# Side-chain replacements in a minibinder against a SiaC family protein

The target, a SiaC family regulatory phosphoprotein domain-containing protein from Bacteroidota: MDNLLIEGTINTPKIDFNATTNLLKIWGRSIPEHPINFYKPIENWLDTYITTSPEEITLEIYLDYLNTHSTECMYILLKKLANYQSTLSKNVKVVWLYDEDDEDMESMGEDISDIVKLPIELKTL

The starting binder, 77 residues long: GAMEILATGLREIRAATRVEEIDEPALARAFIDFRGRMRREVRAAGLEVSAAFERALDRQSGELYEELLRAEHIRDQ

Here is the predicted structure of the unmutated complex.
């Protein structure tokens, strides 16, 4: 299947999902004008990718800001991975990267991990 | 104090989610937002967001979230 590459903007993150290496990256800032439209192709790509049954998935997330609708979309993406890991016993690794002095983004990563029931590695840049 | 703020917030989010038809992603977002709001309200009152407060927030919000999530799945059937 094809990789997904969406270039970042000042308001939307770069998306670099590589189906060959199983390394998925979300990097930047998420305040899209139309959150559902921005995230829909990403959700669709992930649905298709999961059907290929990858043995390992690594998702790296760095966001210096995330608005409320983007939080809902992020939950949807991470829940798909949590379900994939739990039902098929696959190795899913999620890394939440944050700036050293950004306690709000650190707390966001912790809260999302708890709600999704997916272990997330919190790591400073 | 900080625990009174949490107790009030838990009552409020329970009431808000009972009135609205809310699906699972929206419920999750509401609780992620709620946890952030509780920390901000404690700080705005001049109180410390202590480790004890964080533990209570995590446990009590998580318990309520799971209760409401189970109720939504039953109603959606």
């Amino acid at each position: 299947m094809d990789n997904l590459l969406i270039e970042g903007t000042i308001n939307t993150p770069k998306i670099d999902f590589n189906a060959t290496t199983n390394l998925l990256k979300i990097w930047g800032r998420s305040i899209p004008e139309h959150p559902i439209n921005f995230y829909k192709p990403i959700e669709n790509w992930l649905d298709t990718y999961i059907t290929t049954s990858p043995e390992e998935i690594t998702l790296e997330i760095y966001l210096d800001y995330l608005n409320t609708h983007s939080t809902e979309c992020m939950y949807i993406l991470l829940k798909k991975l949590a379900n994939y890991q739990s039902t098929l016993s696959k190795n899913v690794k999620v890394v939440w990267l944050y700036d050293e002095d950004d306690e709000d983004m650190e707390s966001m990563g912790e809260d999302i991990s708890d709600i999704v029931k997916l272990p997330i590695e919190l790591k400073t840049l | 104090g900080a625990m009174e703020i949490l107790a009030t917030g838990l009552r409020e989010i329970r009431a808000a989610t009972r009135v609205e038809e809310i699906d699972e992603p929206a419920l999750a977002r509401a609780f992620i937002d709620f946890r952030g709001r509780m920390r901000r309200e404690v700080r705005a009152a001049g109180l410390e967001v202590s480790a004890a407060f964080e533990r209570a927030l995590d446990r009590q919000s998580g318990e309520l979230y799971e209760e409401l999530l189970r109720a939504e799945h039953i109603r959606d059937q």

The target site is mostly helical. Thr68, Thr71, Tyr75, Ile76, Met108, Ile112 and Ile115 offer packing surface, while Glu72, Glu103, Asp111 and Asp114 supply negative charge. The binder meets it chiefly through helix 2. All structures and changes in binding described here are computed, not measured.

## 1. Variant p.Arg43Lys/p.Glu72Val

Binder Arg43 grazes target Asp104, and the binder's own Glu72, in helix 3, has no lasting contact. What happens when they become lysine and valine?

Predicted affinity rises sharply, and this variant becomes the running best. Lys43 forms a salt bridge with target Glu103, while Val72 stays out of contact. The bridge is a plausible cause, although neither replacement is tested alone.

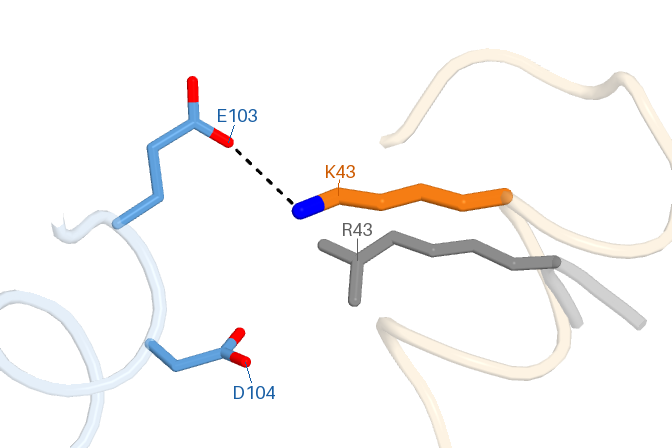
The p.Arg43Lys replacement, with the old side chain gray, the new one orange, and target Glu103 and Asp104 blue. The close-ups each come from a single predicted structure, whose polar contacts are dashed; some don't hold up in repeat predictions, and the text doesn't count them.

## 2. Variant p.Ile32Phe

In binder helix 2, Ile32 rests against target Thr71, Asp111, Ile112 and Ile115. How does phenylalanine fare there?

Predicted affinity is far lower than for the running best. No reliable bound arrangement emerges, perhaps because the rigid ring is too bulky for the space.

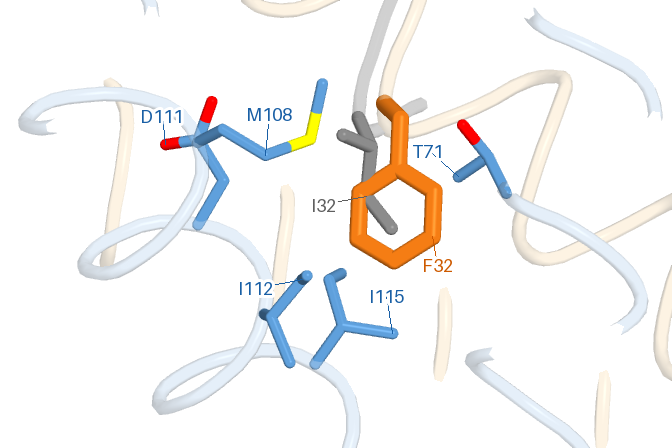
The p.Ile32Phe replacement among target Thr71, Met108, Asp111, Ile112 and Ile115.

## 3. Variant p.Arg29Ala

Binder Arg29, in helix 2, lies across target Thr68, Thr71 and Glu72, forming a salt bridge with the last. What does shortening it to alanine do?

The replacement is predicted to be very damaging, and the binder's placement becomes uncertain. A methyl group probably cannot cover the surface that arginine reaches.

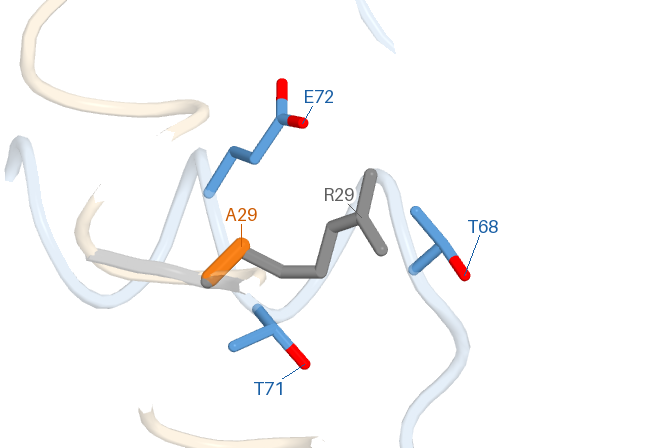
The p.Arg29Ala variant overlaid on the earlier pose, with target Thr68, Thr71 and Glu72.

## 4. Variant p.Lys43Glu

Binder Lys43, in helix 2, pairs with target Glu103. What if glutamate reverses its charge?

Predicted affinity falls steeply, with no dependable model of the complex. Attraction to Glu103 has presumably turned into repulsion.

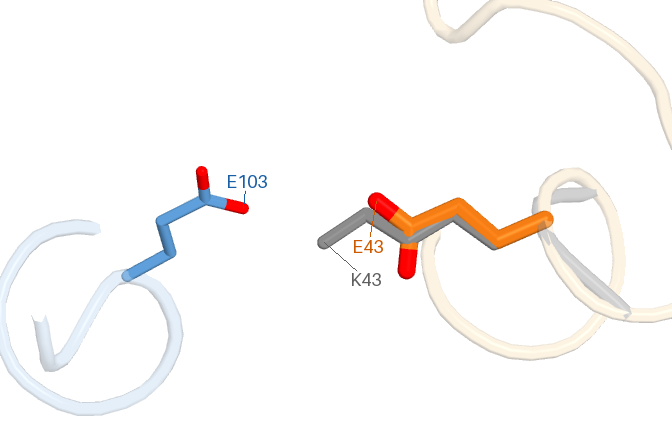
The p.Lys43Glu variant overlaid on the earlier pose, with target Glu103.

## 5. Variant p.Ile32Lys

How does lysine compare with binder Ile32, which touches target Thr71, Asp111, Ile112 and Ile115?

It is predicted to be very harmful, leaving the interface unresolved. Despite the nearby aspartate, burying a charge against isoleucines is likely to be costly.

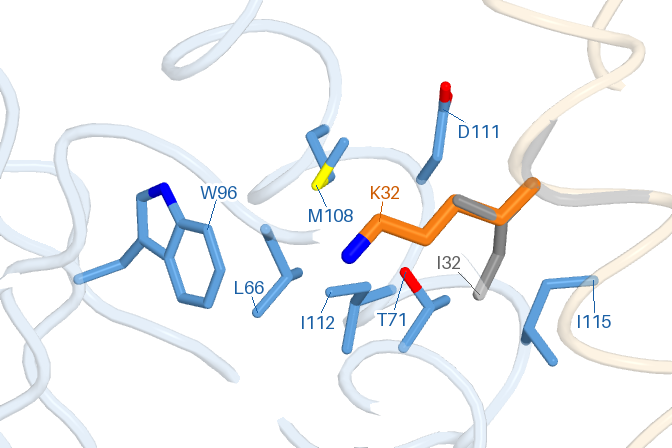
The p.Ile32Lys variant overlaid on the earlier pose, with target residues including Met108, Asp111, Ile112 and Ile115.

## 6. Variant p.Ala28Gln

Binder Ala28, in helix 2, sits against target Tyr75. What follows from making it glutamine?

Predicted affinity is much lower, and the binder cannot be placed with confidence. The close approach to the ring may leave no room for a longer, polar side chain.

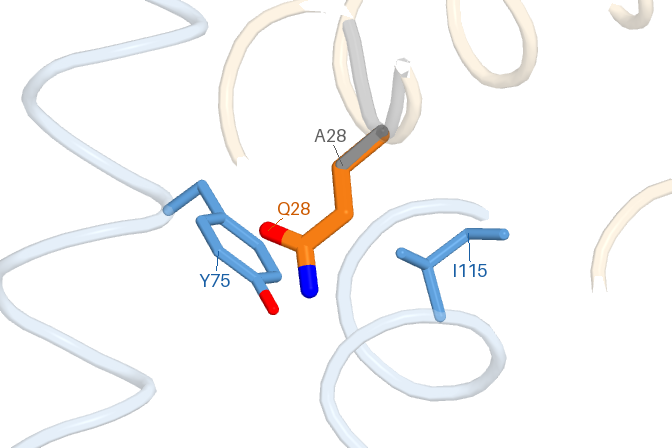
The p.Ala28Gln variant overlaid on the earlier pose, with target Tyr75 and Ile115.

## 7. Variant p.Arg35Asn

From helix 2, binder Arg35 leans on target Asp111 and forms salt bridges with it and Asp114. What is the effect of asparagine?

Predicted affinity falls a long way, and no convincing complex results. Short and neutral, asparagine probably cannot engage both aspartates.

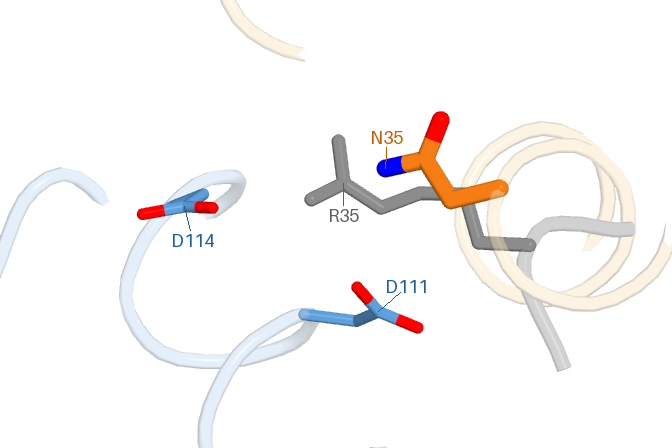
The p.Arg35Asn replacement beside target Asp111 and Asp114.

## 8. Variant p.Arg35His

What if histidine takes the place of binder Arg35, the partner of target Asp111 and Asp114?

This is predicted to be highly damaging. His35 touches and hydrogen-bonds to Asp111, but the salt bridges disappear, the binder shifts, and its Arg39 leaves target Ser107. A hydrogen bond seems a poor substitute for a long, charged side chain.

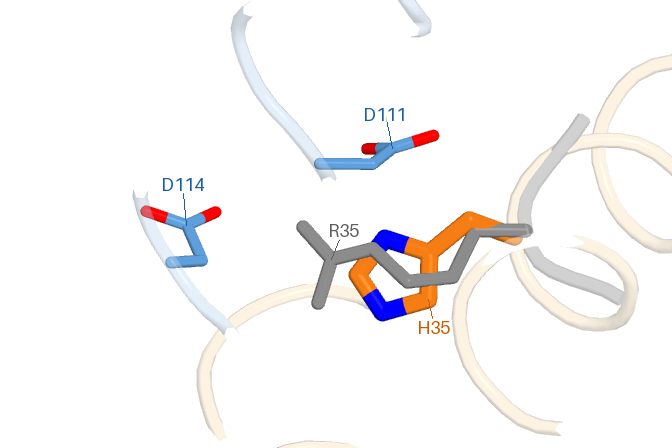
The p.Arg35His replacement beside target Asp111 and Asp114.

## 9. Variant p.Ala28Pro

How does proline do where binder Ala28 meets target Tyr75?

Predicted affinity is far lower, and the bound geometry is unclear. Proline lacks the backbone hydrogen that helical bonding needs, so it may distort helix 2 at this close contact.

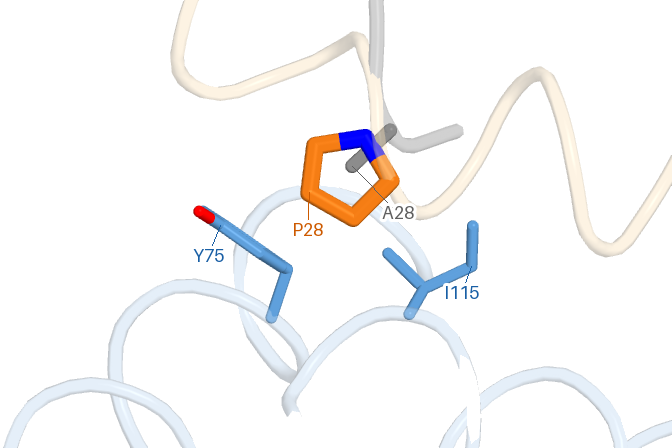
The p.Ala28Pro variant overlaid on the earlier pose, with target Tyr75 and Ile115.

## 10. Variant p.Arg29Leu

Binder Arg29 covers target Thr68 and Thr71 and pairs with target Glu72. What does leucine do here?

It is predicted to be tolerated, with little change, and the running best keeps arginine. Leu29 retains both threonine contacts without the salt bridge. Elsewhere, binder Asp23 lies near the like-charged target Glu72, and binder Ile32 loses touch with Asp111. Set beside alanine, this suggests that packing matters more than charge at position 29.

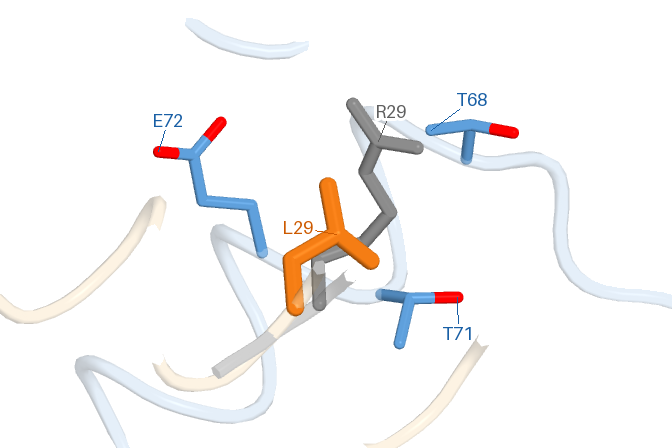
The p.Arg29Leu replacement beside target Thr68, Thr71 and Glu72.

## 11. Variant p.Asp23Thr

Binder Asp23 lies in a loop and has no consistent target contact in the running best. What comes of threonine?

Predicted affinity rises, and the replacement is carried forward. Thr23 has no regular partner either, and binder Ile32 loses contact with target Thr71, so the contacts do not explain the gain. Less repulsion from target Glu72, close to Asp23 in the starting model, is one possibility.

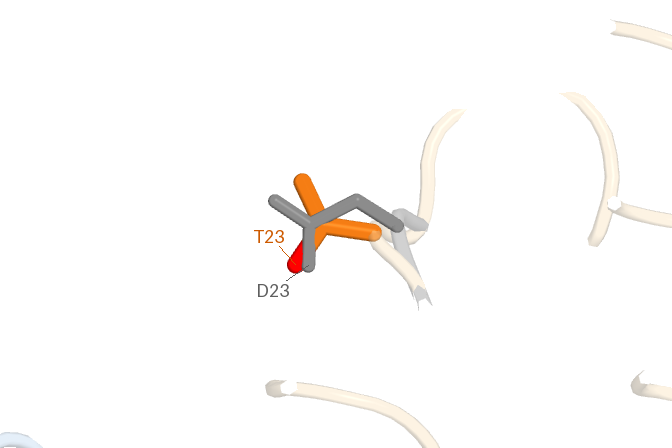
The p.Asp23Thr replacement, with no target residue near enough to draw.

## 12. Variant p.Ala28Tyr/p.Ile32Asn

Binder Ala28 touches target Tyr75, and binder Ile32 now rests on target Ile112. What happens with tyrosine and asparagine, respectively?

Together they are predicted to be very harmful, yielding no trustworthy complex. Crowding at position 28, lost nonpolar packing at 32, or both could be responsible.

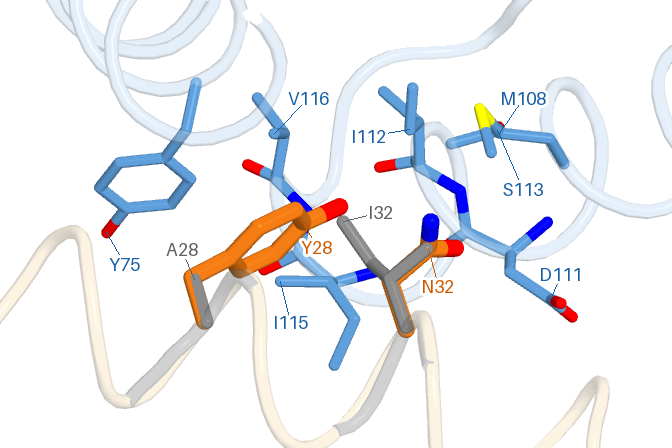
The p.Ala28Tyr/p.Ile32Asn variant overlaid on the earlier pose, with target residues including Tyr75, Ile112 and Ile115.

## 13. Variant p.Arg35Asn

Binder Arg35 still bridges target Asp111 and Asp114. How does asparagine fare now that the binder carries Thr23?

Predicted affinity again falls sharply, and the binder has no well-defined position. The need for these salt bridges appears to outlast the loop change.

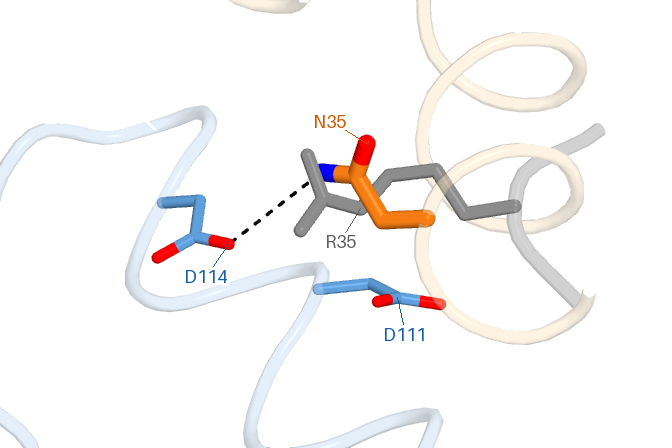
The p.Arg35Asn replacement with target Asp111 and Asp114.

## 14. Variant p.Arg39Trp

Binder Arg39, in helix 2, lies against target Ser107 and forms a salt bridge with Asp111. What does tryptophan bring?

Predicted affinity is much lower, and no credible interface is modelled. A bulky, neutral ring probably suits this acidic stretch less well than a flexible cation.

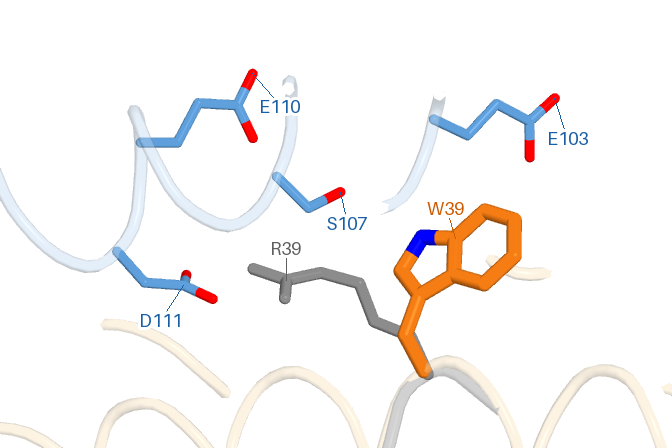
The p.Arg39Trp variant overlaid on the earlier pose, with target Glu103, Ser107, Glu110 and Asp111.

## 15. Variant p.Phe31His/p.Arg40Met

In binder helix 2, Phe31 brushes target Ile115, while Arg40 has no persistent contact. What if they become histidine and methionine?

Predicted affinity falls, and neither is kept. His31 still only brushes Ile115, and Met40 gains no partner. Binder Ile32 picks up target Met108 and Ile115, while target Asp114 loses both its bridge to binder Arg35 and its proximity to binder Asp58. The lost bridge may outweigh the gains, but neither replacement can be singled out.

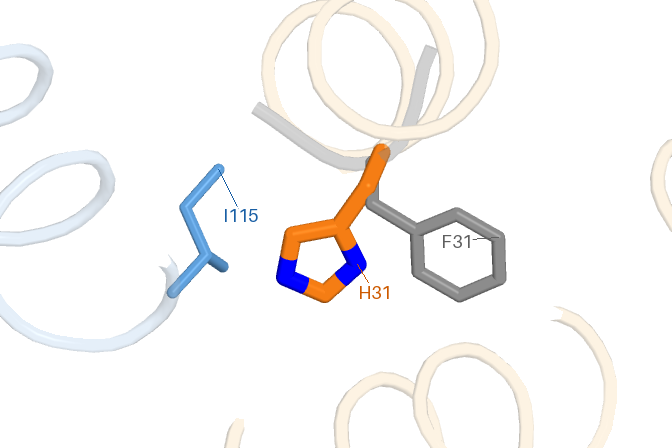
The p.Phe31His replacement beside target Ile115.

## 16. Variant p.Pro25Lys

Near the start of helix 2, binder Pro25 nestles against target Glu72, Tyr75 and Ile76. How does lysine compare?

It is predicted to be severely damaging, with no clear binding mode. Proline's compact ring probably fits this largely nonpolar spot better than a long, charged chain.

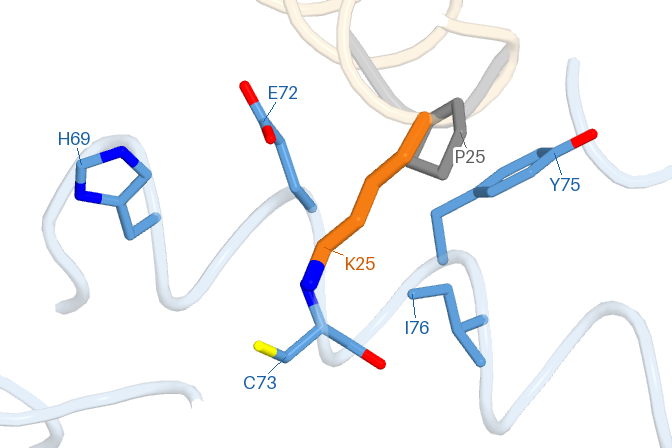
The p.Pro25Lys variant overlaid on the earlier pose, with target residues including Glu72, Tyr75 and Ile76.

## 17. Variant p.Asp58Val

Binder Asp58, in helix 3, sits near the similarly charged target Asp114. What does valine change?

The replacement is predicted to be advantageous and joins the running best. Val58 makes only glancing contact with Asp114, so relief of repulsion is a likelier cause than new packing.

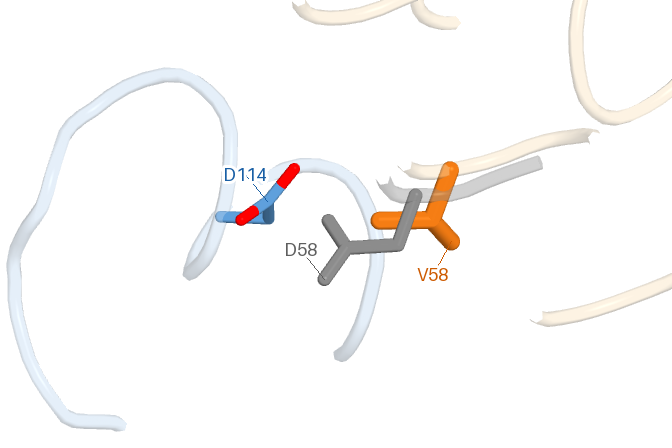
The p.Asp58Val replacement beside target Asp114.

## What does this target want from a binder?

The best design overall carries p.Asp23Thr/p.Arg43Lys/p.Asp58Val/p.Glu72Val. Its interface is confidently modelled, and its predicted affinity is far higher than the starting binder's.

Its sequence: GAMEILATGLREIRAATRVEEITEPALARAFIDFRGRMRREVKAAGLEVSAAFERALVRQSGELYEELLRAVHIRDQ

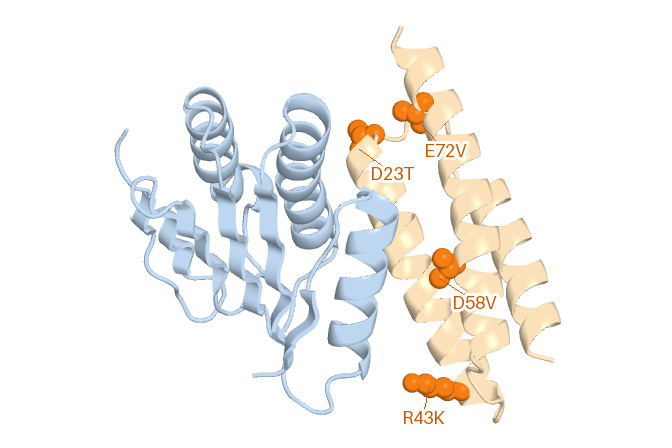
The final complex, with the target pale blue, the binder pale orange, and side chains that differ from the start as orange spheres.

The predictions favor an interface carried by binder helix 2. Compact Pro25 and Ala28 sit against target Tyr75, and a medium-sized nonpolar side chain, Ile32, meets target Ile112. Position 29 appears to need enough bulk to reach target Thr68 and Thr71, which arginine or leucine provides. Binder Glu24 hydrogen-bonds to target Tyr75 and binder Tyr65 rests on target Ile115, though neither is varied.

Farther along the helix, the predictions favor long, positive side chains: binder Arg35 for target Asp111 and Asp114, Arg39 for Asp111, and Lys43 for Glu103. They also prefer the neutral residues tried at binder positions 23 and 58 to aspartate. They disfavor lysine at 25, glutamine or proline at 28, alanine at 29, phenylalanine or lysine at 32, neutral replacements at 35 or 39, and a negative charge at 43.